User: The target is a helix-turn-helix transcriptional regulator from Pseudomonadota: MATTLSVRLRRLRKSSSLTMEGLAQAAGISKSYVWELENREVPHLSAKVLVDLAKALGVTIQDLLGEPPPVKASPEDLRFFRKYVGMDRADKDRLRKMVDLFDQPAAKHVARAR

The starting design is an antibody Fv: VH: DVQLQESGPGLVKPSQSLSLTCSVTGYSITDESHWNWIRQFPGNKLEWMGYIDYDGDIYYNPSLKNRVSITRDTSKNQFFLKLNSVTAEDTARYYCTRLTDGIGYWGQGTLVTVSA VL: DIVMTQSQKFMSTSVGDRVSITCKASQNVNRFLAWYQQKPGQSPKLLIYSASNRFTGVPDRFTGSGSGTDFTLTINNMKSEDLADYFCQQHIGGPITFGAGTKLELK

Co-folded model of the target and the binder:
Amino acid sequence: MATTLSVRLRRLRKSSSLTMEGLAQAAGISKSYVWELENREVPHLSAKVLVDLAKALGVTIQDLLGEPPPVKASPEDLRFFRKYVGMDRADKDRLRKMVDLFDQPAAKHVARAR
Amino acid sequence: DVQLQESGPGLVKPSQSLSLTCSVTGYSITDESHWNWIRQFPGNKLEWMGYIDYDGDIYYNPSLKNRVSITRDTSKNQFFLKLNSVTAEDTARYYCTRLTDGIGYWGQGTLVTVSA
Amino acid sequence: DIVMTQSQKFMSTSVGDRVSITCKASQNVNRFLAWYQQKPGQSPKLLIYSASNRFTGVPDRFTGSGSGTDFTLTINNMKSEDLADYFCQQHIGGPITFGAGTKLELK
């Protein structure tokens, strides 16, 4: 069964058009280790490997570990998530409050998932 | 060596649908790659239209989302573009491409003219 | 969308010159940046991928540099066959986008 890390890693790798071998080379790990990360639980993943994977994928460690990605997220949705993750705490809090207002009954939603 | 070849009608009437085929040889479309449609307008501006990946997952350019459809037939090693409700602004050279590990392979492109 | 800006639409150059073509991304694209060459009547041909990796068969006079938002394609010892349109392309996750291109012309 896929873990949160395995699902996020596979999605981020595919969205950047990288093969498992391409990610392995960029992160300085073996292709077989990338396969294990995407297909099995790896409970003792080193901080160095996490940093190297995040760097190779152009994301933060929080993007790898923190928030679960939406299933079958569109490229536009992924771009929005990347912008949000890069915001400071105050801006994130303001945006969350704005989103909560759009979730009220009878509210007209401008942004929605496809 | 991978080879991509676009085919389809070169002339389409306004309000109709544009349909193109990309025939792929030398590489299976189910092997790790993104299979894209990209068009180039008069004046050379390039626009990515969308891709279907090796798992069959599909992503569209949001600017075209209501009009574009990408599908594939793995038994024929082909993938397809359908663009609905075309106007003269859809006149362009249409390319199919393979993208893997930052490396893009392009077909020759096919000119599609939208004219009454 | 990530906007890819090539500030120079045209560049006049001479055979033997060193030419630098720039591309700026509106957001961090890490190293997911490619350079293409296109001659009239031809499809785009890959020169550089992953910001600095030369594609097979590309002469070593072509070099790519940069990461993040600022990228440069450099042609050392420019040759007449290098007269073409050059554009950058990013592929970091979202919609793939292209620069508007830079055309090299003889002085």

How does it sit on the target?

Reply: All structures and binding effects here are predicted, and no binder has been made or tested. Numbering is sequential along each chain. HC and LC mark the binder's heavy and light chains, and unprefixed residues are the target's.

The Fv covers the end of a helix and the following loop, S17 to T19. In CDR-H2, HC D53, HC D55 and HC D57 form salt bridges with K14, HC Y54 lies against it, and HC D55 also pairs with R10. HC E32 pairs with R13, while HC H34, HC L99 and HC D101 meet the loop. LC H91 and LC N30 hydrogen-bond to the backbones of S16 and K55 respectively, and LC F32 rests on S16, L18 and L57.

User: What does HC E32H do in CDR-H1?

Reply: The modelled interaction is about as strong, so the parent sequence stays. Glutamate pairs with R13, touches T19 and hydrogen-bonds to the M20 backbone. Histidine keeps only the T19 contact, but the pose shifts and HC H34 gains contact with S15, which may compensate.

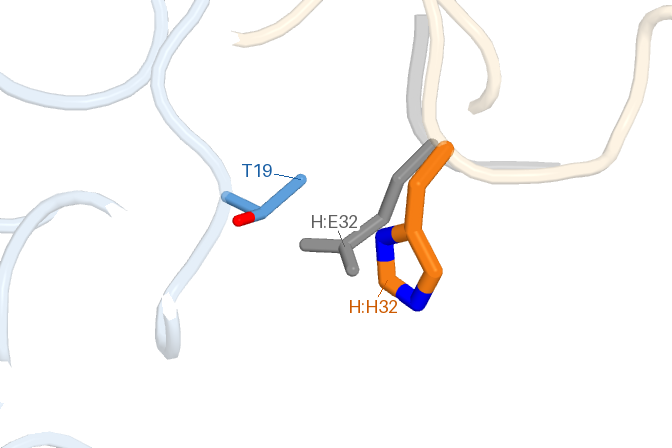
HC E32H beside target T19, with the old binder laid onto the new pose, the old side chain gray, the new one orange and the target blue. Dashes in these pictures mark polar contacts in a single prediction; the discussion ignores those that don't recur across predictions.

User: And HC E32L at the same position?

Reply: The calculation disfavors it. No reliable pose emerges, but leucine cannot make glutamate's side-chain bonds to R13 and M20. Since histidine also loses those without penalty, the likelier problem is a wholly nonpolar group in polar surroundings.

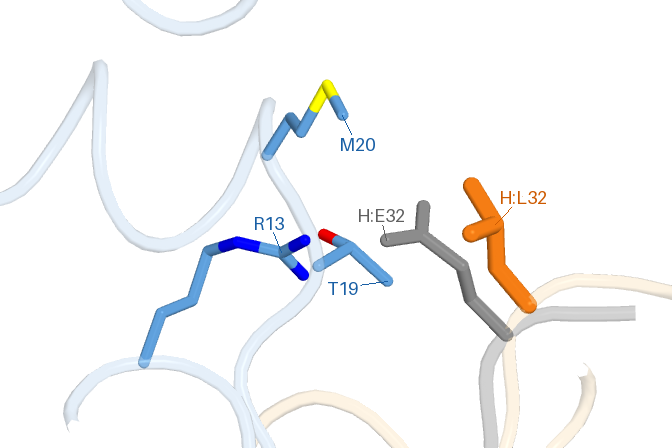
HC E32L with target R13, T19 and M20.

User: What about HC D101W in CDR-H3 with LC G93E in CDR-L3?

Reply: This mutant is expected to be a much weaker binder, and its placement is uncertain. In the parent sequence, HC D101 hydrogen-bonds to T19 and the S17 backbone and lies against L18, while LC G93 grazes S15 and S16. A bulky indole could disrupt that polar network, though either mutation may be responsible.

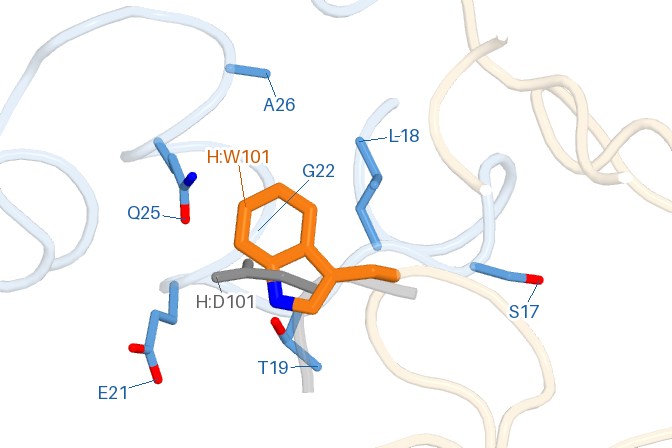
HC D101W with target residues including S17, L18 and T19.

User: How do HC Y54R and HC D57N fare together in CDR-H2?

Reply: The modelled interaction gets weaker, with no dependable pose. The mutations remove a ring lying against K14 and a carboxylate paired with it. Both make the loop less negative, which plausibly suits this basic patch poorly.

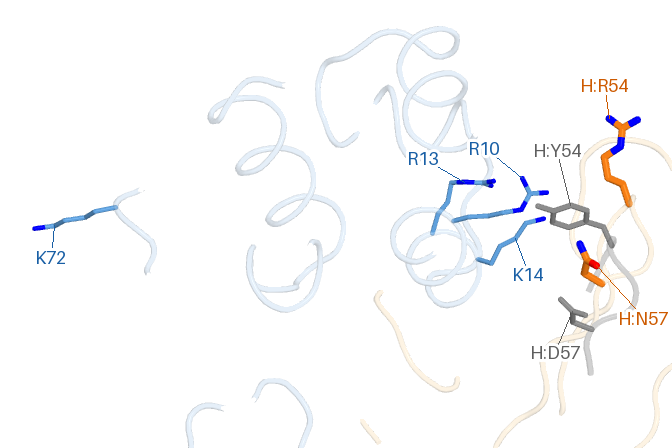
HC Y54R and HC D57N with target R10, R13, K14 and K72.

User: What happens with HC T100A in CDR-H3?

Reply: It is favored by the calculation and becomes the parent sequence. Threonine and alanine both only brush S17 and T19. Elsewhere, HC H34 gains a hydrogen bond to S17 and the LC I92 backbone gains one to S16, while LC N30 loses its bond to K55. The smaller side chain may let its neighbours settle against the target.

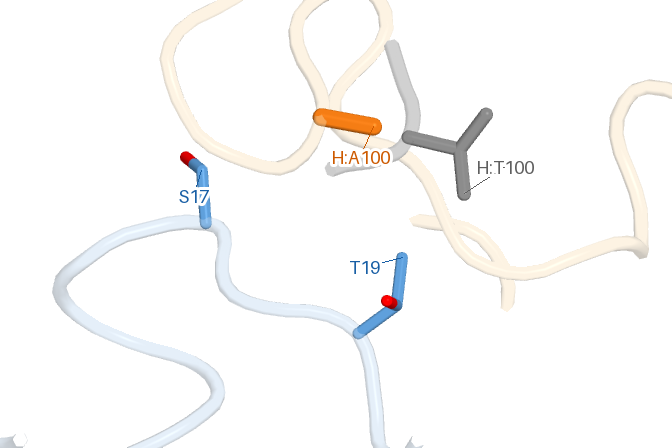
HC T100A with target S17 and T19.

User: And LC G93L with LC G94S in CDR-L3?

Reply: Predicted binding is far weaker, and the mutant cannot be placed reliably. LC G93 only skims S15 and S16, and LC G94 has no lasting contact, so lost contacts explain little. The loop may need glycine's flexibility or small size at one of these positions.

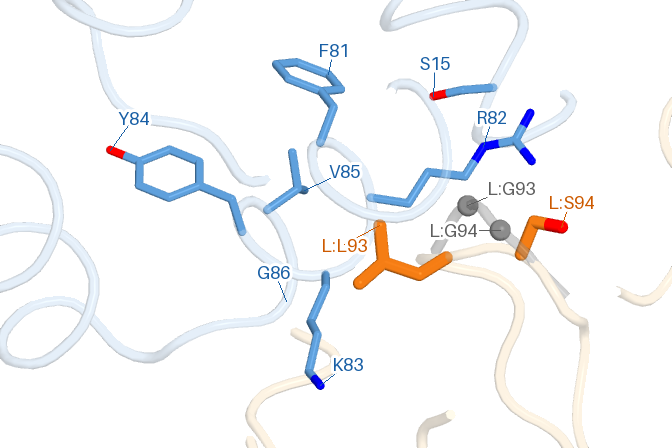
LC G93L and LC G94S laid onto the earlier design's pose, with target S15 and F81 to G86.

User: What does HC E32Q do?

Reply: The calculation shows no real preference, so glutamate stays. Glutamine keeps the T19 and M20 contacts and replaces the R13 salt bridge with a hydrogen bond, while HC H34 loses its bond to S17. Alongside histidine and leucine, this suggests that polarity matters more here than charge.

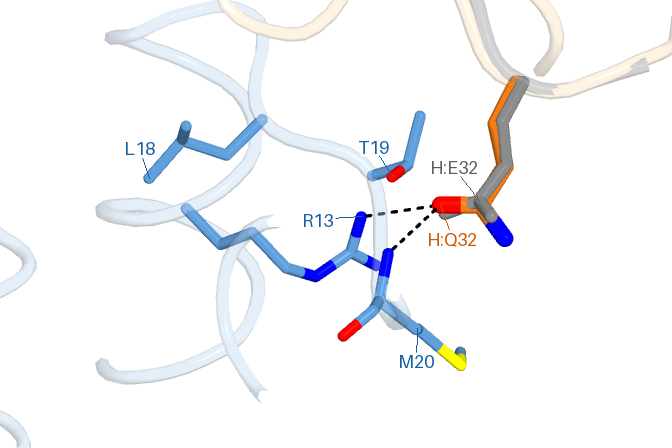
HC E32Q with target R13, L18, T19 and M20.

User: How about LC Q27K in CDR-L1?

Reply: Expected binding is essentially unchanged, and the mutation is not kept. Neither side chain engages the target steadily, so the added charge probably has little to act on.

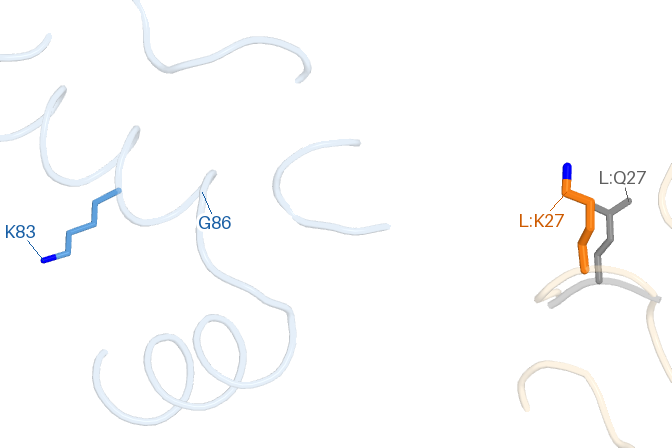
LC Q27K with target K83 and G86.

User: What if HC D101W is paired with LC G94D?

Reply: The pair is strongly disfavored by the calculation and yields no trustworthy pose. Tryptophan removes the carboxylate that bonds to T19, and aspartate replaces a glycine with no stable contact. Both mutants containing HC D101W fare badly, but so do both that alter LC G94, so the cause remains unresolved.

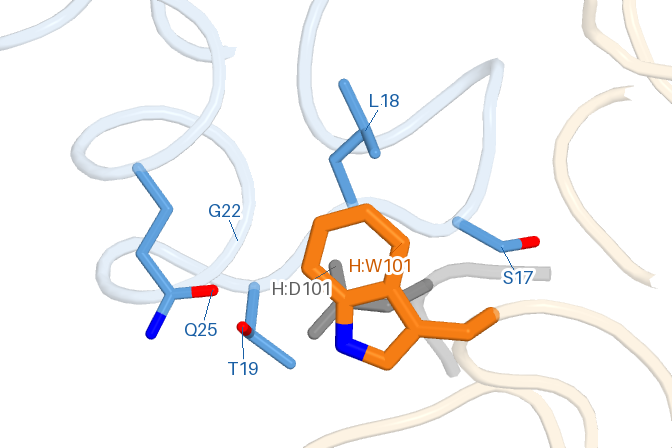
HC D101W laid onto the earlier design's pose, with target S17, L18, T19, G22 and Q25.

User: And HC Y59F in CDR-H2?

Reply: The modelled interaction holds about level, and the parent sequence stays. Neither ring contacts the target consistently, so the hydroxyl seems dispensable. HC H34 picks up contact with S15 and LC N30 regains its K55 bond, without evident benefit.

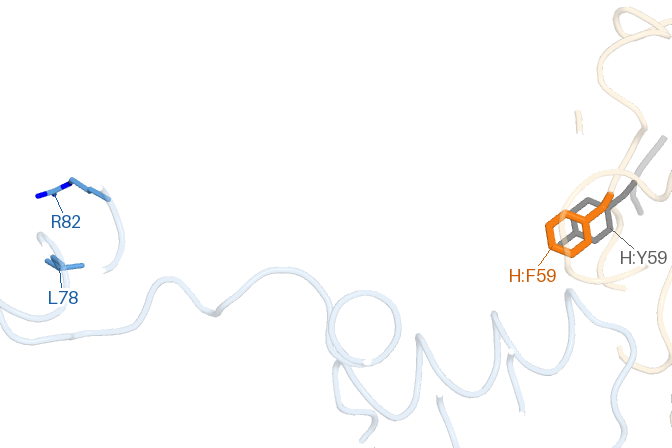
HC Y59F with target L78 and R82.

User: What comes of HC H34W in CDR-H1?

Reply: This mutant is expected to be a stronger binder and becomes the parent sequence, retaining HC T100A. Histidine hydrogen-bonds to S17 and the K14 backbone. In a shifted pose, tryptophan instead lies across K14, S17 and L18. Its broader surface probably more than repays the lost bonds.

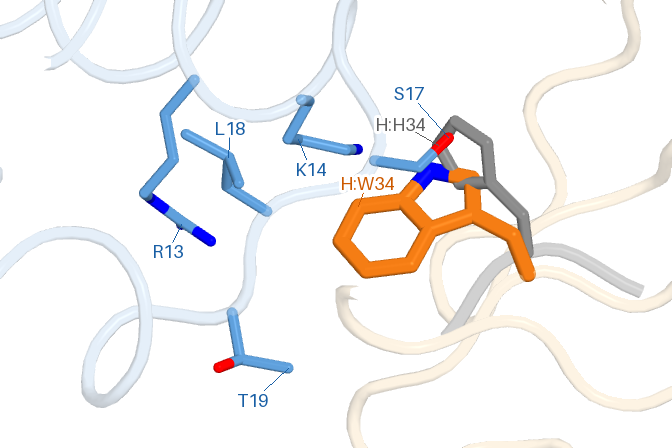
HC H34W with target R13, K14 and S17 to T19, the old binder laid onto the new pose.

User: What does HC Y54R do alone?

Reply: The modelled interaction gets much weaker, and the pose is unresolved. Tyrosine rests against K14, whereas arginine would bring positive charge toward R10, R13 and K14. Repulsion and lost aromatic packing are plausible causes, consistent with the earlier double mutant.

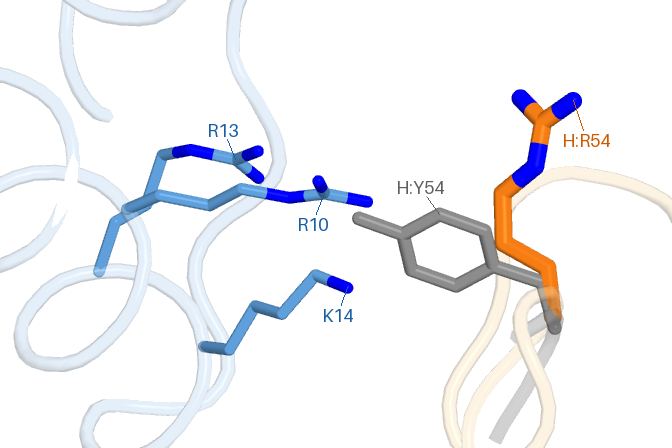
HC Y54R with target R10, R13 and K14.

User: How about HC Y59S in CDR-H2 with HC G104S in CDR-H3?

Reply: The calculation favors the pair, and both join the parent sequence. Neither position touches the target steadily before or after, so contacts do not explain the gain. An effect on loop shape is possible, but neither mutation can be credited alone.

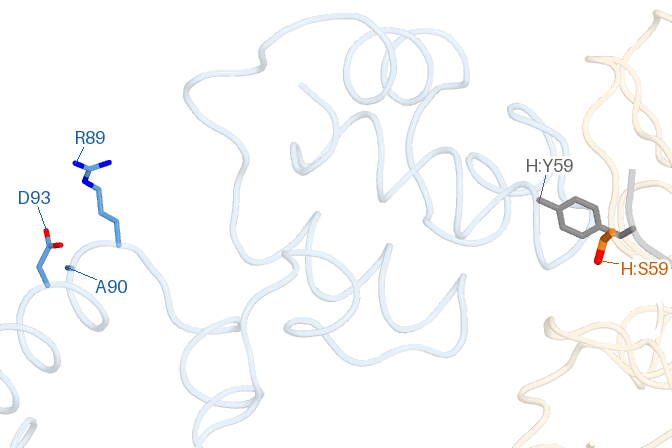
HC Y59S with target R89, A90 and D93.

User: And LC G93F by itself?

Reply: Predicted binding hardly moves, so glycine stays. Glycine grazes S15 and S16, and phenylalanine only S15. Bulk appears tolerable here, hinting that the earlier losses involving this position stem from the partner mutations, although the side chains and parent sequences differ.

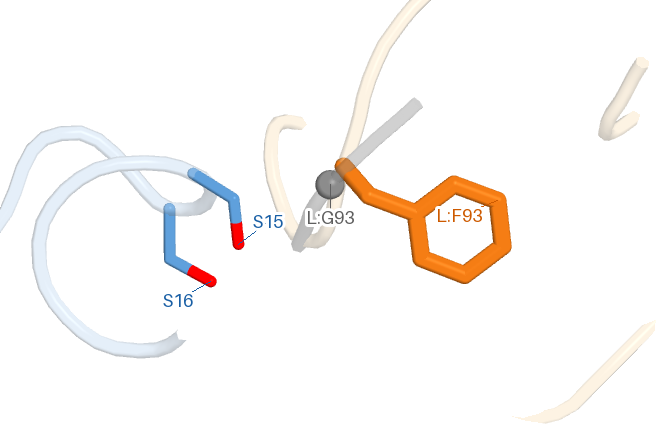
LC G93F with target S15 and S16.

User: What does LC F32I do in CDR-L1?

Reply: A weaker binder is expected. Phenylalanine covers S16, L18 and L57, while isoleucine merely brushes A56. Hydrophobicity alone seems insufficient, since spanning this patch probably takes the ring's reach and flat face.

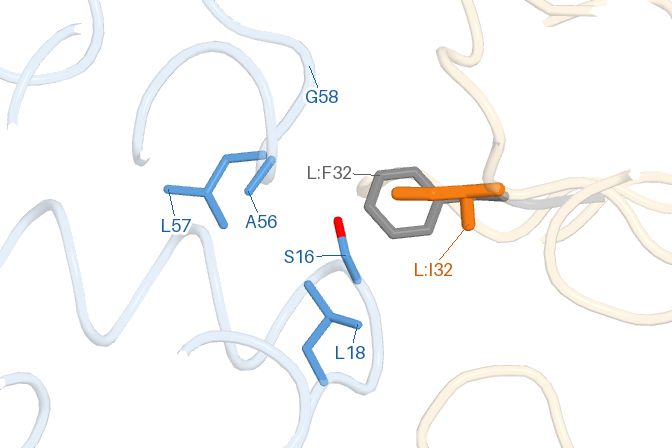
LC F32I with target S16, L18, A56, L57 and G58.

User: What about HC W34Y with HC A100S?

Reply: This mutant is disfavored by the calculation. In the current parent sequence, tryptophan contacts K14, S17, L18 and T19 and hydrogen-bonds to the K14 backbone. Tyrosine loses T19 and bonds to the L18 backbone instead, while serine, like alanine, only skims S17 and T19. HC Y51 and HC D53 gain contacts with K14, but HC L99 loses S17. Reduced packing on the loop may explain the result, though the mutations' effects cannot be separated.

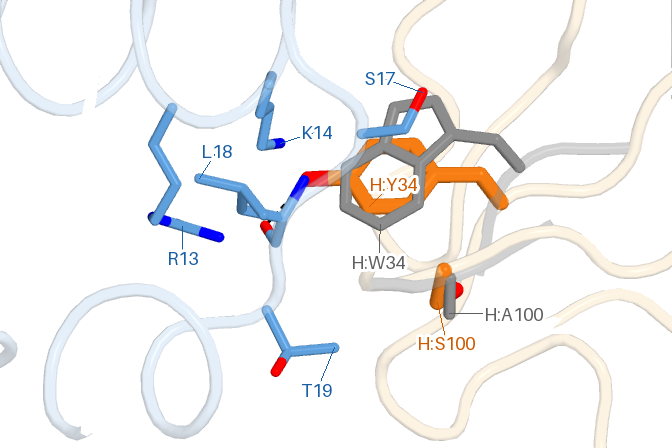
HC W34Y and HC A100S with target R13, K14 and S17 to T19.

User: Which design is best overall?

Reply: The one carrying HC H34W, HC Y59S, HC T100A and HC G104S has a confidently modelled interface and is expected to be a much stronger binder than the start. Its sequence is: VH: DVQLQESGPGLVKPSQSLSLTCSVTGYSITDESWWNWIRQFPGNKLEWMGYIDYDGDISYNPSLKNRVSITRDTSKNQFFLKLNSVTAEDTARYYCTRLADGISYWGQGTLVTVSA VL: DIVMTQSQKFMSTSVGDRVSITCKASQNVNRFLAWYQQKPGQSPKLLIYSASNRFTGVPDRFTGSGSGTDFTLTINNMKSEDLADYFCQQHIGGPITFGAGTKLELK

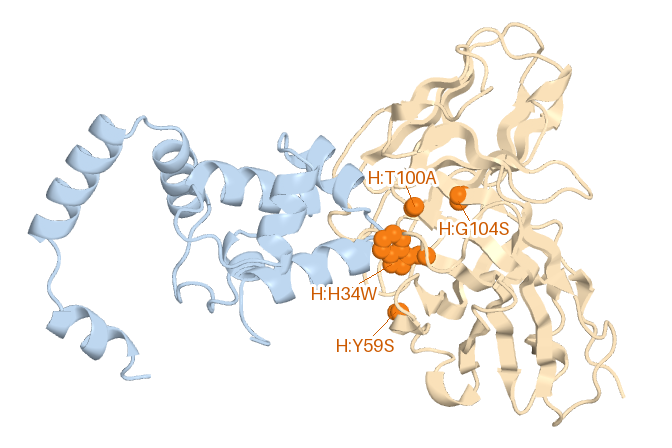
The final complex, with the target pale blue, the binder pale orange and side chains that differ from the start as orange spheres.

User: What does this target want from a binder?

Reply: The predictions favor an acidic, aromatic surface around K14 and R10, supplied by HC D53, HC D55, HC D57 and HC Y54, with a polar residue at HC 32 near R13. Along the target loop, they favor broad tryptophan packing at HC 34 and a small alanine at HC 100, between the packing of HC L99 and the hydrogen bonds of HC D101. The LC F32 ring covers L18 and L57, flanked by hydrogen bonds from LC N30 and LC H91 to the target backbone. The serines at HC 59 and HC 104 are supported only as a pair.

The calculations argue against arginine at HC 54, leucine at HC 32, isoleucine at LC 32, and HC W34Y combined with HC A100S. Replacing HC D101 or LC G94 also looks risky, though that evidence comes only from double mutants.